Scientist: The target is a DUF306 domain-containing protein from Rhabdobacter roseus. Its site spans strands, loops and a helical stretch.

Target sequence: MKSTKYLVLALLALLLGCRREQEVSPEALKPLVGRWQLVAYEQNQGGVRTWVEVPAAEALILQVRFDGVLLDGQGLAWCCAPPAIQLNGTLIDIIPRAEVPRNLICDLADCMGCATLDLDLDADTLLLTSCNGGQMRYARVR

Starting antibody Fv: VH: EVQLVESGGGLVQPGGSLRLSCAASGFDFSDFAMSWVRQAPGKGLEWVANIRRDGKKKYYLDSLKGRFTISRDNAKNSLYLQMNSLRAEDTAVYYCARNPGNQLLRRPPWGQGTLVTVSS VL: DIQMTQSPSSLSASVGDRVTITCRASQGNESVYAWYQQKPGKAPKLLLYAASILFSGVPSRFSGSGSGTDFTLTISSLQPEDFATYYCQQMSKKSSTFGQGTKVEIK

The predicted pose of the binder on its target:
């Protein structure tokens, strides 16, 4: 009698708890989710790195989807996106929870195969560092 | 400033050889795949070859395989095209071009070209 | 191999005219398309990439559209400096193909 009652309760809990994974961002990713406008990048000239500002008319958009997937401004896959990011020093695996639209421009890219990108997030400012050391600064789009 | 400067063109006899060079500056050369594109006088543009950023994979217009070799030296920020067994139809201005980058950031112009003339 | 066919091969138009150039790919898959302007004695200059995205600094009178096999470059109000030859380009990882070009002459 008691074991049958607990079995029924366990089955109901499984049905309620496994109903679906909604489009809800993991807590660690929530501050990163949204649209980001490129405002500056590092340029390497013969080993000398300098910052170059990007005028608003020439800005490129990085979108971060609810599941951490990186997309370009057209909503297509961000080229050379790694399977994981280092967000403020915390490693986060990027596991797509929806289709990642193919970006044919990425077929032209010659990716290094970086295991991670370093993302330093401070409120509405995002510093992206590639595994080769190149840096890009983004501002949140409102 | 992004610059691509081609050199090594000139007059050559049919069956001869030339080596074209392209000096790159103003960007991290080793981060980009590179191309050669040519244009015969009064004609349209024709893609010649691509090379990946590490130089390990190379792709050619089918009709040029075996005669032309693309290469790069990332330490010298230089792209090369070795042209052998040259024919009159290889007469063209040869342009060096940077392929689209990862984020398409500041896609560079082509170089100004170097003229190759294959004539007796 | 993908072949790119541009139409027309040449045209004459007046300042202020709307000009349309079309490009057709022989196969309709997995390529990046670009448009270039070339003036005599100069290297080609990128106008649009990914069919419709304006390159930085290109005037807004230039626009692109299309998908599959059919692509269009439009100049909404032709200017004297737009006298040039225009090329479409298909790009893939392993190869690229240009259209034969369209010469735009100002009347």
């Amino acid at each position: 009698m008691k074991s049958t009652k607990y079995l029924v309760l366990a089955l109901l809990a499984l049905l309620l708890g496994c109903r679906r994974e909604q489009e809800v961002s993991p807590e660690a990713l929530k501050p990163l989710v949204g649209r980001w406008q490129l405002v500056a990048y590092e340029q390497n000239q013969g080993g000398v790195r300098t910052w170059v500002e990007v005028p608003a008319a020439e800005a490129l958009i990085l979108q971060v989807r609810f599941d951490g997937v990186l997309l370009d401004g057209q909503g297509l896959a961000w080229c050379c996106a790694p399977p994981a990011i280092q967000l403020n020093g915390t490693l986060i695996d990027i596991i797509p929870r929806a289709e990642v639209p193919r970006n044919l421009i990425c077929d032209l890219a010659d990716c290094m195969g970086c295991a991670t990108l370093d993302l330093d997030l401070d409120a509405d400012t995002l510093l992206l560092t590639s595994c080769n050391g190149g840096q890009m600064r983004y501002a949140r789009v409102r | 400033e992004v610059q691509l400067v081609e050199s090594g063109g000139g007059l050559v006899q049919p069956g001869g050889s030339l080596r074209l060079s392209c000096a790159a500056s103003g960007f991290d050369f080793s981060d980009f795949a590179m191309s050669w594109v040519r244009q015969a006088p009064g004609k349209g543009l024709e893609w010649v070859a691509n090379i990946r950023r590490d130089g390990k994979k190379k792709y050619y217009l089918d009709s040029l395989k075996g005669r032309f070799t693309i290469s790069r030296d990332n330490a010298k920020n230089s792209l090369y095209l070795q042209m052998n067994s040259l024919r009159a139809e290889d007469t063209a201005v040869y342009y060096c071009a940077r392929n689209p980058g990862n984020q398409l950031l500041r896609r560079p112009p082509w170089g100004q070209g170097t003229l190759v003339t294959v004539s007796s | 191999d993908i072949q790119m066919t541009q139409s027309p091969s040449s045209l004459s138009a007046s300042v202020g005219d709307r000009v349309t150039i079309t490009c057709r790919a022989s196969q309709g898959n997995e390529s990046v398309y670009a448009w270039y302007q070339q003036k005599p004695g100069k290297a080609p200059k990128l106008l649009l990439y990914a069919a419709s995205i304006l390159f930085s600094g290109v005037p807004s009178r230039f626009s692109g559209s299309g998908s599959g096999t059919d692509f269009t470059l439009t100049i909404s109000s032709l200017q004297p400096e737009d006298f040039a030859t225009y090329y479409c380009q298909q790009m893939s990882k392993k190869s690229s193909t240009f259209g034969q070009g369209t010469k735009v002459e100002i009347k």

Colleague: Structures and shifts in binding here are all predictions, not measurements. H: and L: mark the binder's heavy and light chains, target residues have no prefix, and numbering is sequential along each chain.

Scientist: What about H:Asn102Lys with H:Leu104Pro? The asparagine grazes Cys79 and Cys80; the leucine rests against Ile105.

Colleague: Predicted binding is essentially unchanged, so the starting design remains the parent sequence, our best so far. Lysine makes only glancing contacts and proline loses Ile105, suggesting that contact is dispensable.

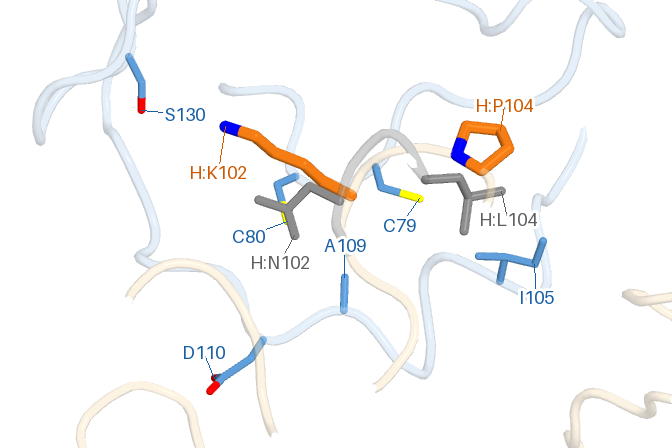
H:Asn102Lys and H:Leu104Pro near Cys79 and Ile105, with old side chains gray, new ones orange and target residues blue. Each close-up shows one of several predicted models, with close polar atoms joined by dashes; only those that persist from model to model count as bonds in the text.

Scientist: And H:Asp54Ser, H:Lys58Ile, H:Asn102Tyr and H:Arg107Glu together? Only the aspartate and asparagine touch the target, brushing Asp110 and the cysteines respectively.

Colleague: Predicted affinity rises, making this the parent sequence. Tyrosine packs against Cys79 and glutamate hydrogen-bonds to Tyr41, though H:Arg52 loses its salt bridge to Asp110. Either new contact could contribute.

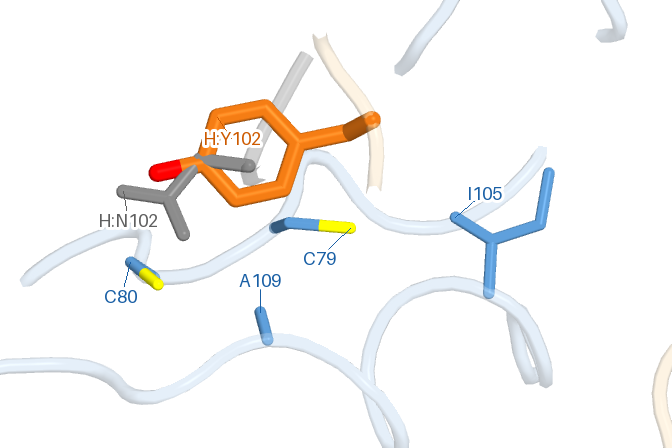
H:Asn102Tyr near Cys79 and Ile105, with the old binder overlaid on the new pose.

Scientist: How about H:Tyr102Leu with L:Val32Gly? That tyrosine meets Cys79, and the valine covers Leu104, Ile105 and Leu108 on the helix.

Colleague: Predicted affinity falls sharply, and no reliable pose emerges. Removing hydrophobic bulk at two contacts is a plausible cause.

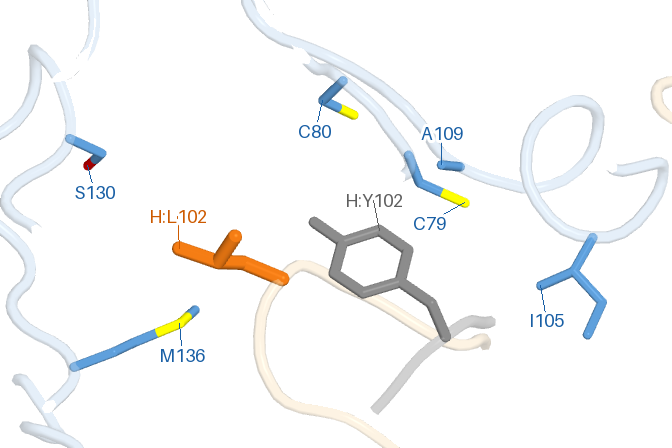
H:Tyr102Leu near Cys79 and Ala109, overlaid on the earlier pose.

Scientist: Suppose H:Tyr102Leu comes with L:Val32Ala and L:Ile53Glu, replacing an isoleucine that lies against Gln74?

Colleague: Predicted binding is again greatly reduced, with the pose uncertain. Alanine may be too small for the helix, but both candidates share the leucine, so the cause is unresolved.

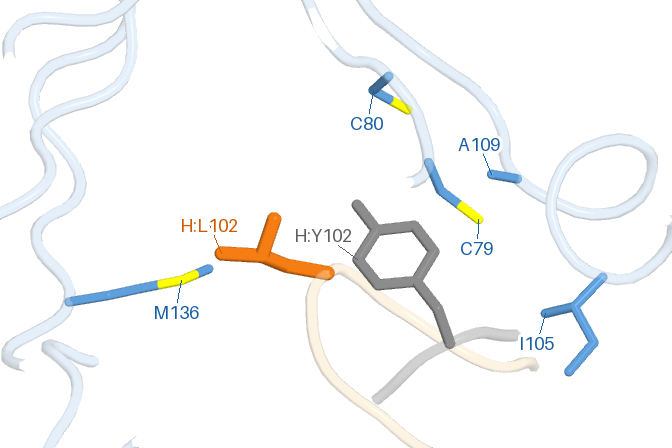
H:Tyr102Leu on the earlier pose, beside Cys79, Ile105 and Met136.

Scientist: Consider H:Arg53Lys, H:Leu105Ile, H:Arg106His and L:Ser92Arg. In order, the originals contact Asp110 and Met112; Tyr41 and Leu60; Glu53, Pro55 and Glu58; and, faintly, Leu108.

Colleague: Predicted affinity holds level, and the parent sequence stays. Lysine keeps the backbone hydrogen bonds with Asp110, isoleucine meets Leu38 and Tyr41, and histidine leans on Tyr41. Salt bridges to Asp110 and Glu58 disappear, so they seem replaceable.

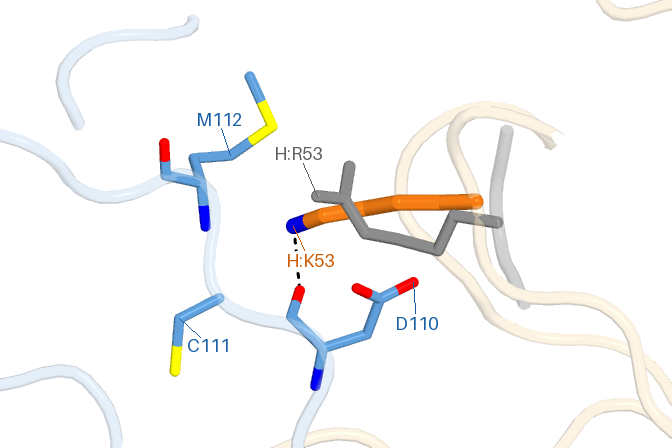
H:Arg53Lys beside Asp110, Cys111 and Met112.

Scientist: What of H:Phe27Val with L:Ile53Met? Phenylalanine skims Gln43, while isoleucine sits against Gln74.

Colleague: Predicted binding is about the same, so neither is kept. Valine brushes Asn44 and Gln45, methionine hardly reaches Gln74, and H:Gly26 loses its hydrogen bond to Gln43. These contacts appear forgiving.

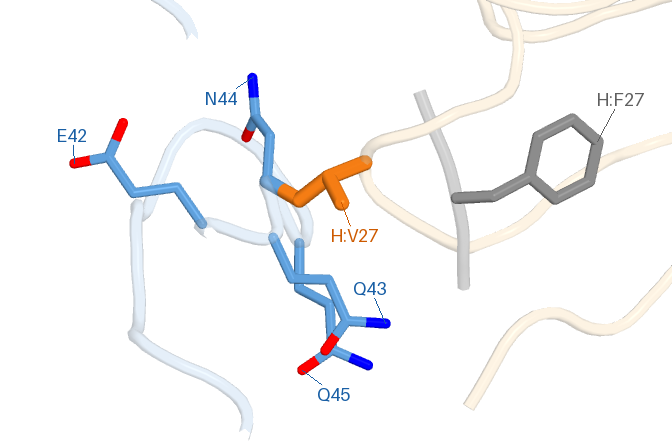
H:Phe27Val near Gln43, Asn44 and Gln45.

Scientist: And H:Phe27Lys, H:Asp31Tyr and H:Arg53Leu? The first two originals graze Gln43 and Asn132; the arginine holds Asp110 and Met112.

Colleague: Predicted affinity is lower. Lysine packs against Gln43 and tyrosine makes little contact. Leucine still touches Asp110 but loses the hydrogen bonds and salt bridge, possibly explaining the decline.

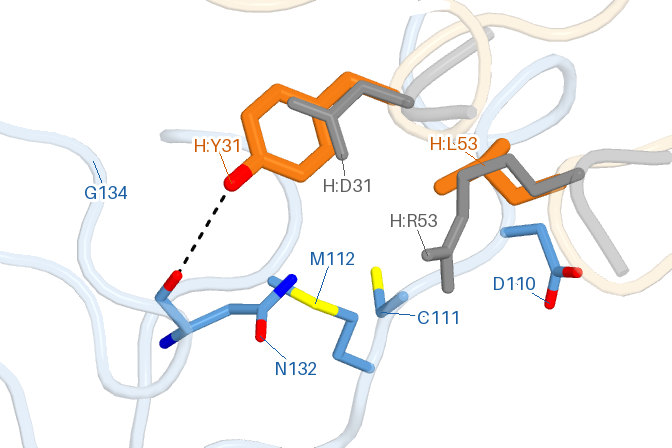
H:Arg53Leu and H:Asp31Tyr with Asp110, Met112 and Asn132.

Scientist: What happens with H:Phe27His and L:Glu30Trp? Besides phenylalanine's light Gln43 contact, this alters a glutamate paired with Arg102 but close to the like-charged Asp107.

Colleague: Predicted affinity decreases. There is no dependable pose, so blaming the lost salt bridge is only an inference.

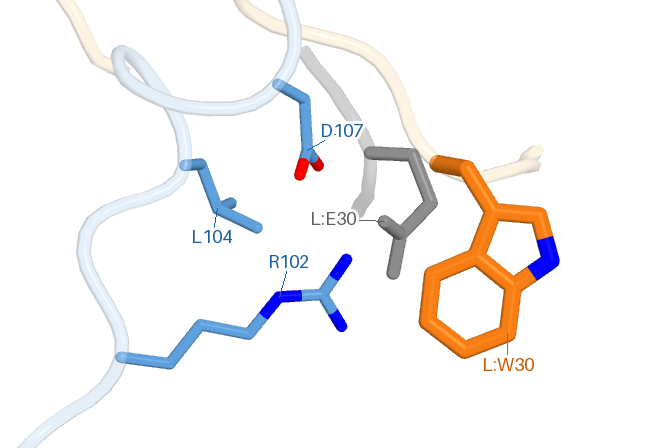
L:Glu30Trp near Arg102, Leu104 and Asp107.

Scientist: Take H:Arg53Thr, H:Arg106Asn and L:Ser56Arg. The arginines form salt bridges with Asp110 and Glu58, and serine also touches Glu58.

Colleague: Predicted binding is effectively unchanged, and the parent sequence stands. Threonine hydrogen-bonds to Asp110, asparagine to Tyr41, and the new arginine meets Glu58. Comparing threonine and lysine with leucine suggests that hydrogen bonding matters more than charge at H:53.

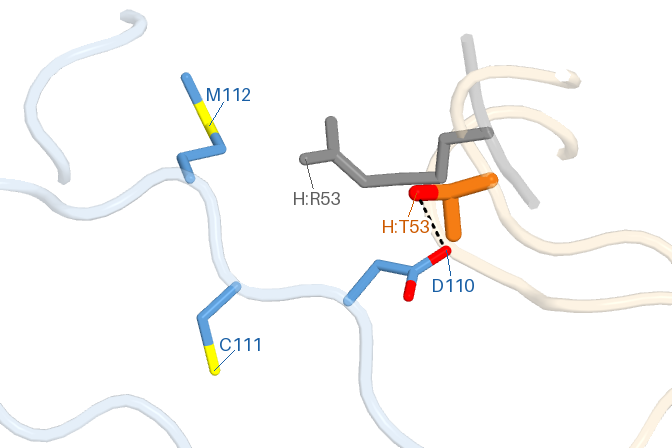
H:Arg53Thr beside Asp110 and Met112.

Scientist: How do H:Pro100Leu and L:Met91Glu fare? Proline has no stable contact; methionine lies against Leu108.

Colleague: Predicted affinity increases, and both carry forward. Leucine makes no lasting contact, glutamate still meets Leu108, and H:Leu104 replaces H:Leu105 against Tyr41. The contacts don't clearly explain the gain.

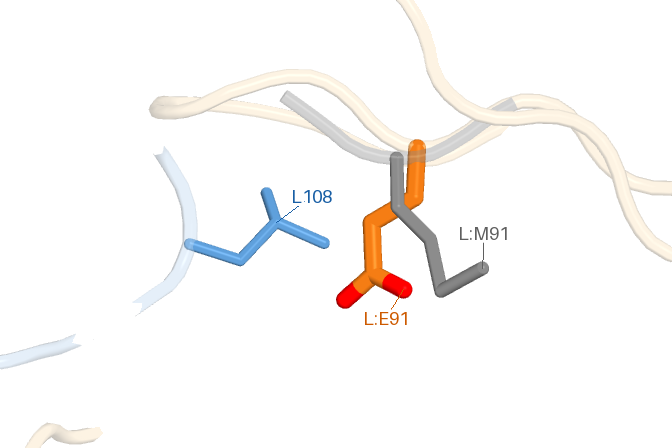
L:Met91Glu next to Leu108.

Scientist: What about H:Asp28Asn and H:Arg52Val, where the originals rest on Asn44 and Asp110?

Colleague: Predicted binding is reduced. Asparagine hydrogen-bonds to the Glu42 and Asn44 backbones, and valine still touches Asp110. However, H:Tyr102 loses Ala109 and H:Leu104 loses Tyr41. A nonpolar valine may also suit the acidic Asp110 poorly.

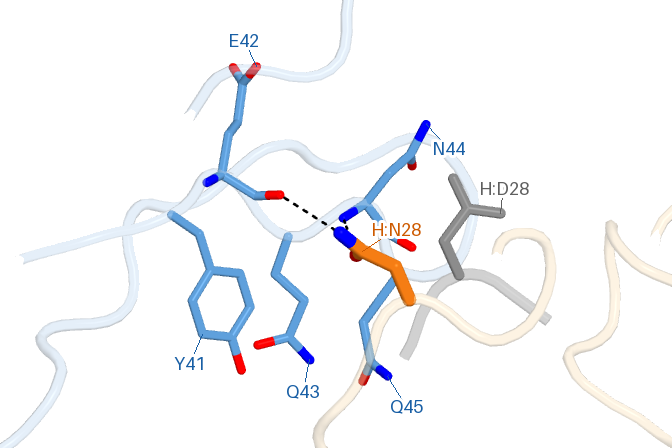
H:Asp28Asn near Glu42 and Asn44.

Scientist: And H:Arg52His, at that Asp110 contact, with H:Asn99Asp and H:Gly101Asp, where nothing steadily touches the target?

Colleague: Predicted affinity is higher, giving a new parent sequence. Histidine hydrogen-bonds to Asp110, and H:Asp28 to Asn44. Those bonds may help, although the new aspartates, lacking steady contacts, could act through loop shape.

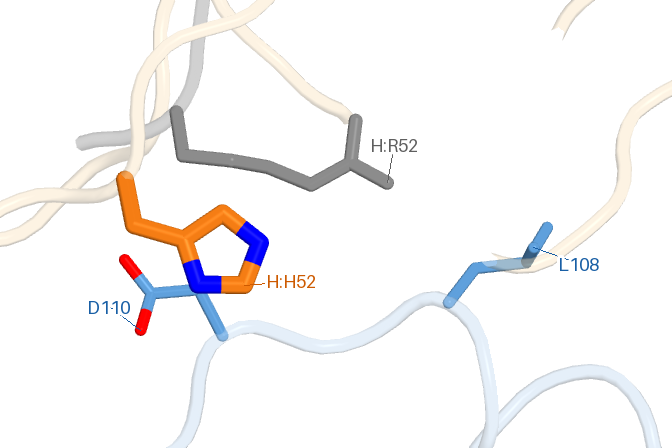
H:Arg52His with Leu108 and Asp110.

Scientist: Consider H:Tyr102Gly, L:Ile53Arg and L:Ser56Thr. Tyrosine now nestles among Cys79, Ile105, Leu108 and Ala109; the others brush Gln74 and Glu58.

Colleague: Predicted affinity falls steeply. Both light-chain replacements pack more closely, but glycine merely grazes Cys79. Emptying the space the ring fills probably dominates.

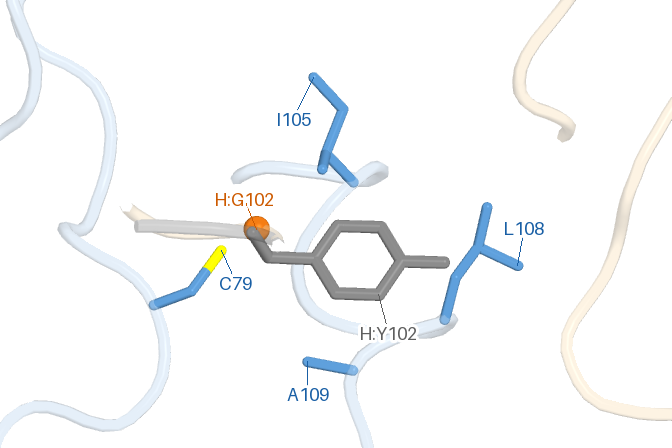
H:Tyr102Gly amid Cys79, Ile105, Leu108 and Ala109.

Scientist: What of L:Ser56Ile with L:Ser92Thr? These serines lightly touch Glu58 and Leu108.

Colleague: Predicted binding is improved, and both changes stay. Their contacts remain slight and offer little explanation, though H:Arg106 gains a hydrogen bond to the Glu58 backbone.

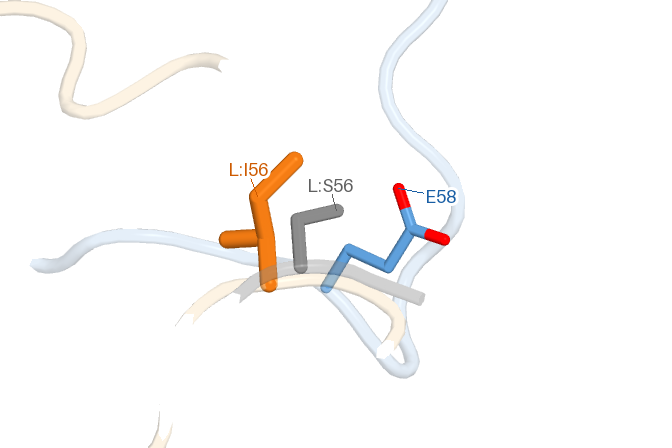
L:Ser56Ile beside Glu58.

Scientist: How about H:His52Arg, H:Tyr102Leu and L:Thr92Tyr? Histidine meets Asp110, tyrosine occupies its hydrophobic patch, and threonine skims Leu108.

Colleague: Predicted affinity is far lower. Arginine retains Asp110, but both other positions lose Leu108, and H:Asp28 loses a salt bridge to Arg49. Leucine may be an inadequate substitute for the ring, though that change never appears alone.

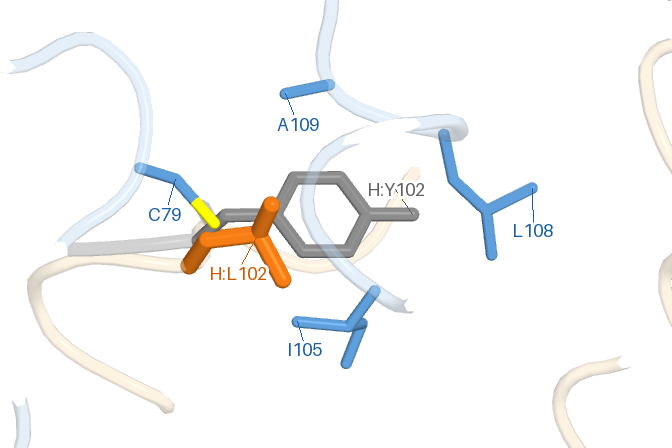
H:Tyr102Leu among Cys79, Ile105, Leu108 and Ala109.

Scientist: And H:Ala33Lys with H:Lys57Glu? Alanine sits against Asp110, while the lysine has no persistent contact.

Colleague: Predicted affinity rises, and both are kept. The new lysine hydrogen-bonds to the Leu108 backbone, and H:Arg53 to that of Cys111; glutamate stays out of steady contact. Lysine's long reach to a backbone carbonyl plausibly helps.

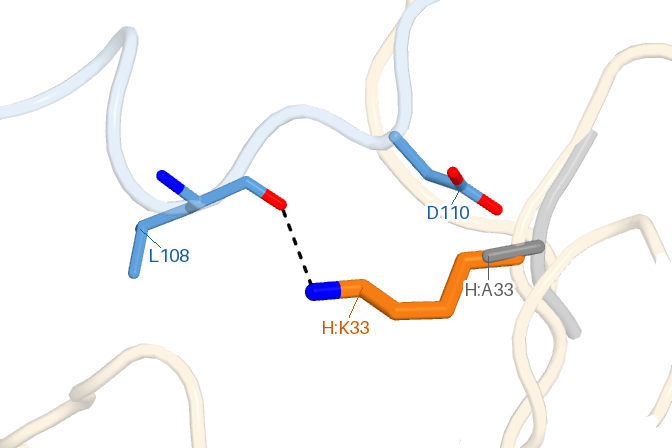
H:Ala33Lys near Leu108 and Asp110.

Scientist: Which candidate is best overall?

Colleague: That last one, with much higher predicted affinity than the start and a confidently modelled interface.

Its sequence: VH: EVQLVESGGGLVQPGGSLRLSCAASGFDFSDFKMSWVRQAPGKGLEWVANIHRSGKEIYYLDSLKGRFTISRDNAKNSLYLQMNSLRAEDTAVYYCARDLDYQLLREPPWGQGTLVTVSS VL: DIQMTQSPSSLSASVGDRVTITCRASQGNESVYAWYQQKPGKAPKLLLYAASILFIGVPSRFSGSGSGTDFTLTISSLQPEDFATYYCQQETKKSSTFGQGTKVEIK

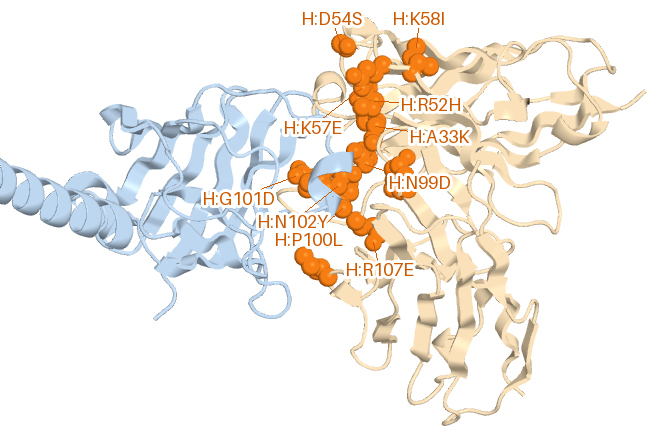
The final complex, with the target pale blue, the binder pale orange and side chains differing from the start as orange spheres.

Scientist: So what does this target want from a binder?

Colleague: Changes come in groups, so individual roles are inferred. The predictions chiefly favor hydrophobic cover around the helix: an aromatic H:Tyr102 against Cys79, Ile105, Leu108 and Ala109, and L:Val32 against Leu104 and Leu108. Nearby, H:Gln103 meets Trp78, while the more tolerant H:104 to H:106 cover Tyr41, Leu60 and Glu58.

Around that core, they favor hydrogen-bond donors facing the stretch from Leu108 to Cys111, namely H:Lys33, H:His52 and H:Arg53, plus acidic H:Asp28 and L:Glu30 opposite Arg49 and Arg102. They argue against removing those acids, placing nonpolar side chains at H:52 or H:53 and, above all, shrinking H:Tyr102 or L:Val32.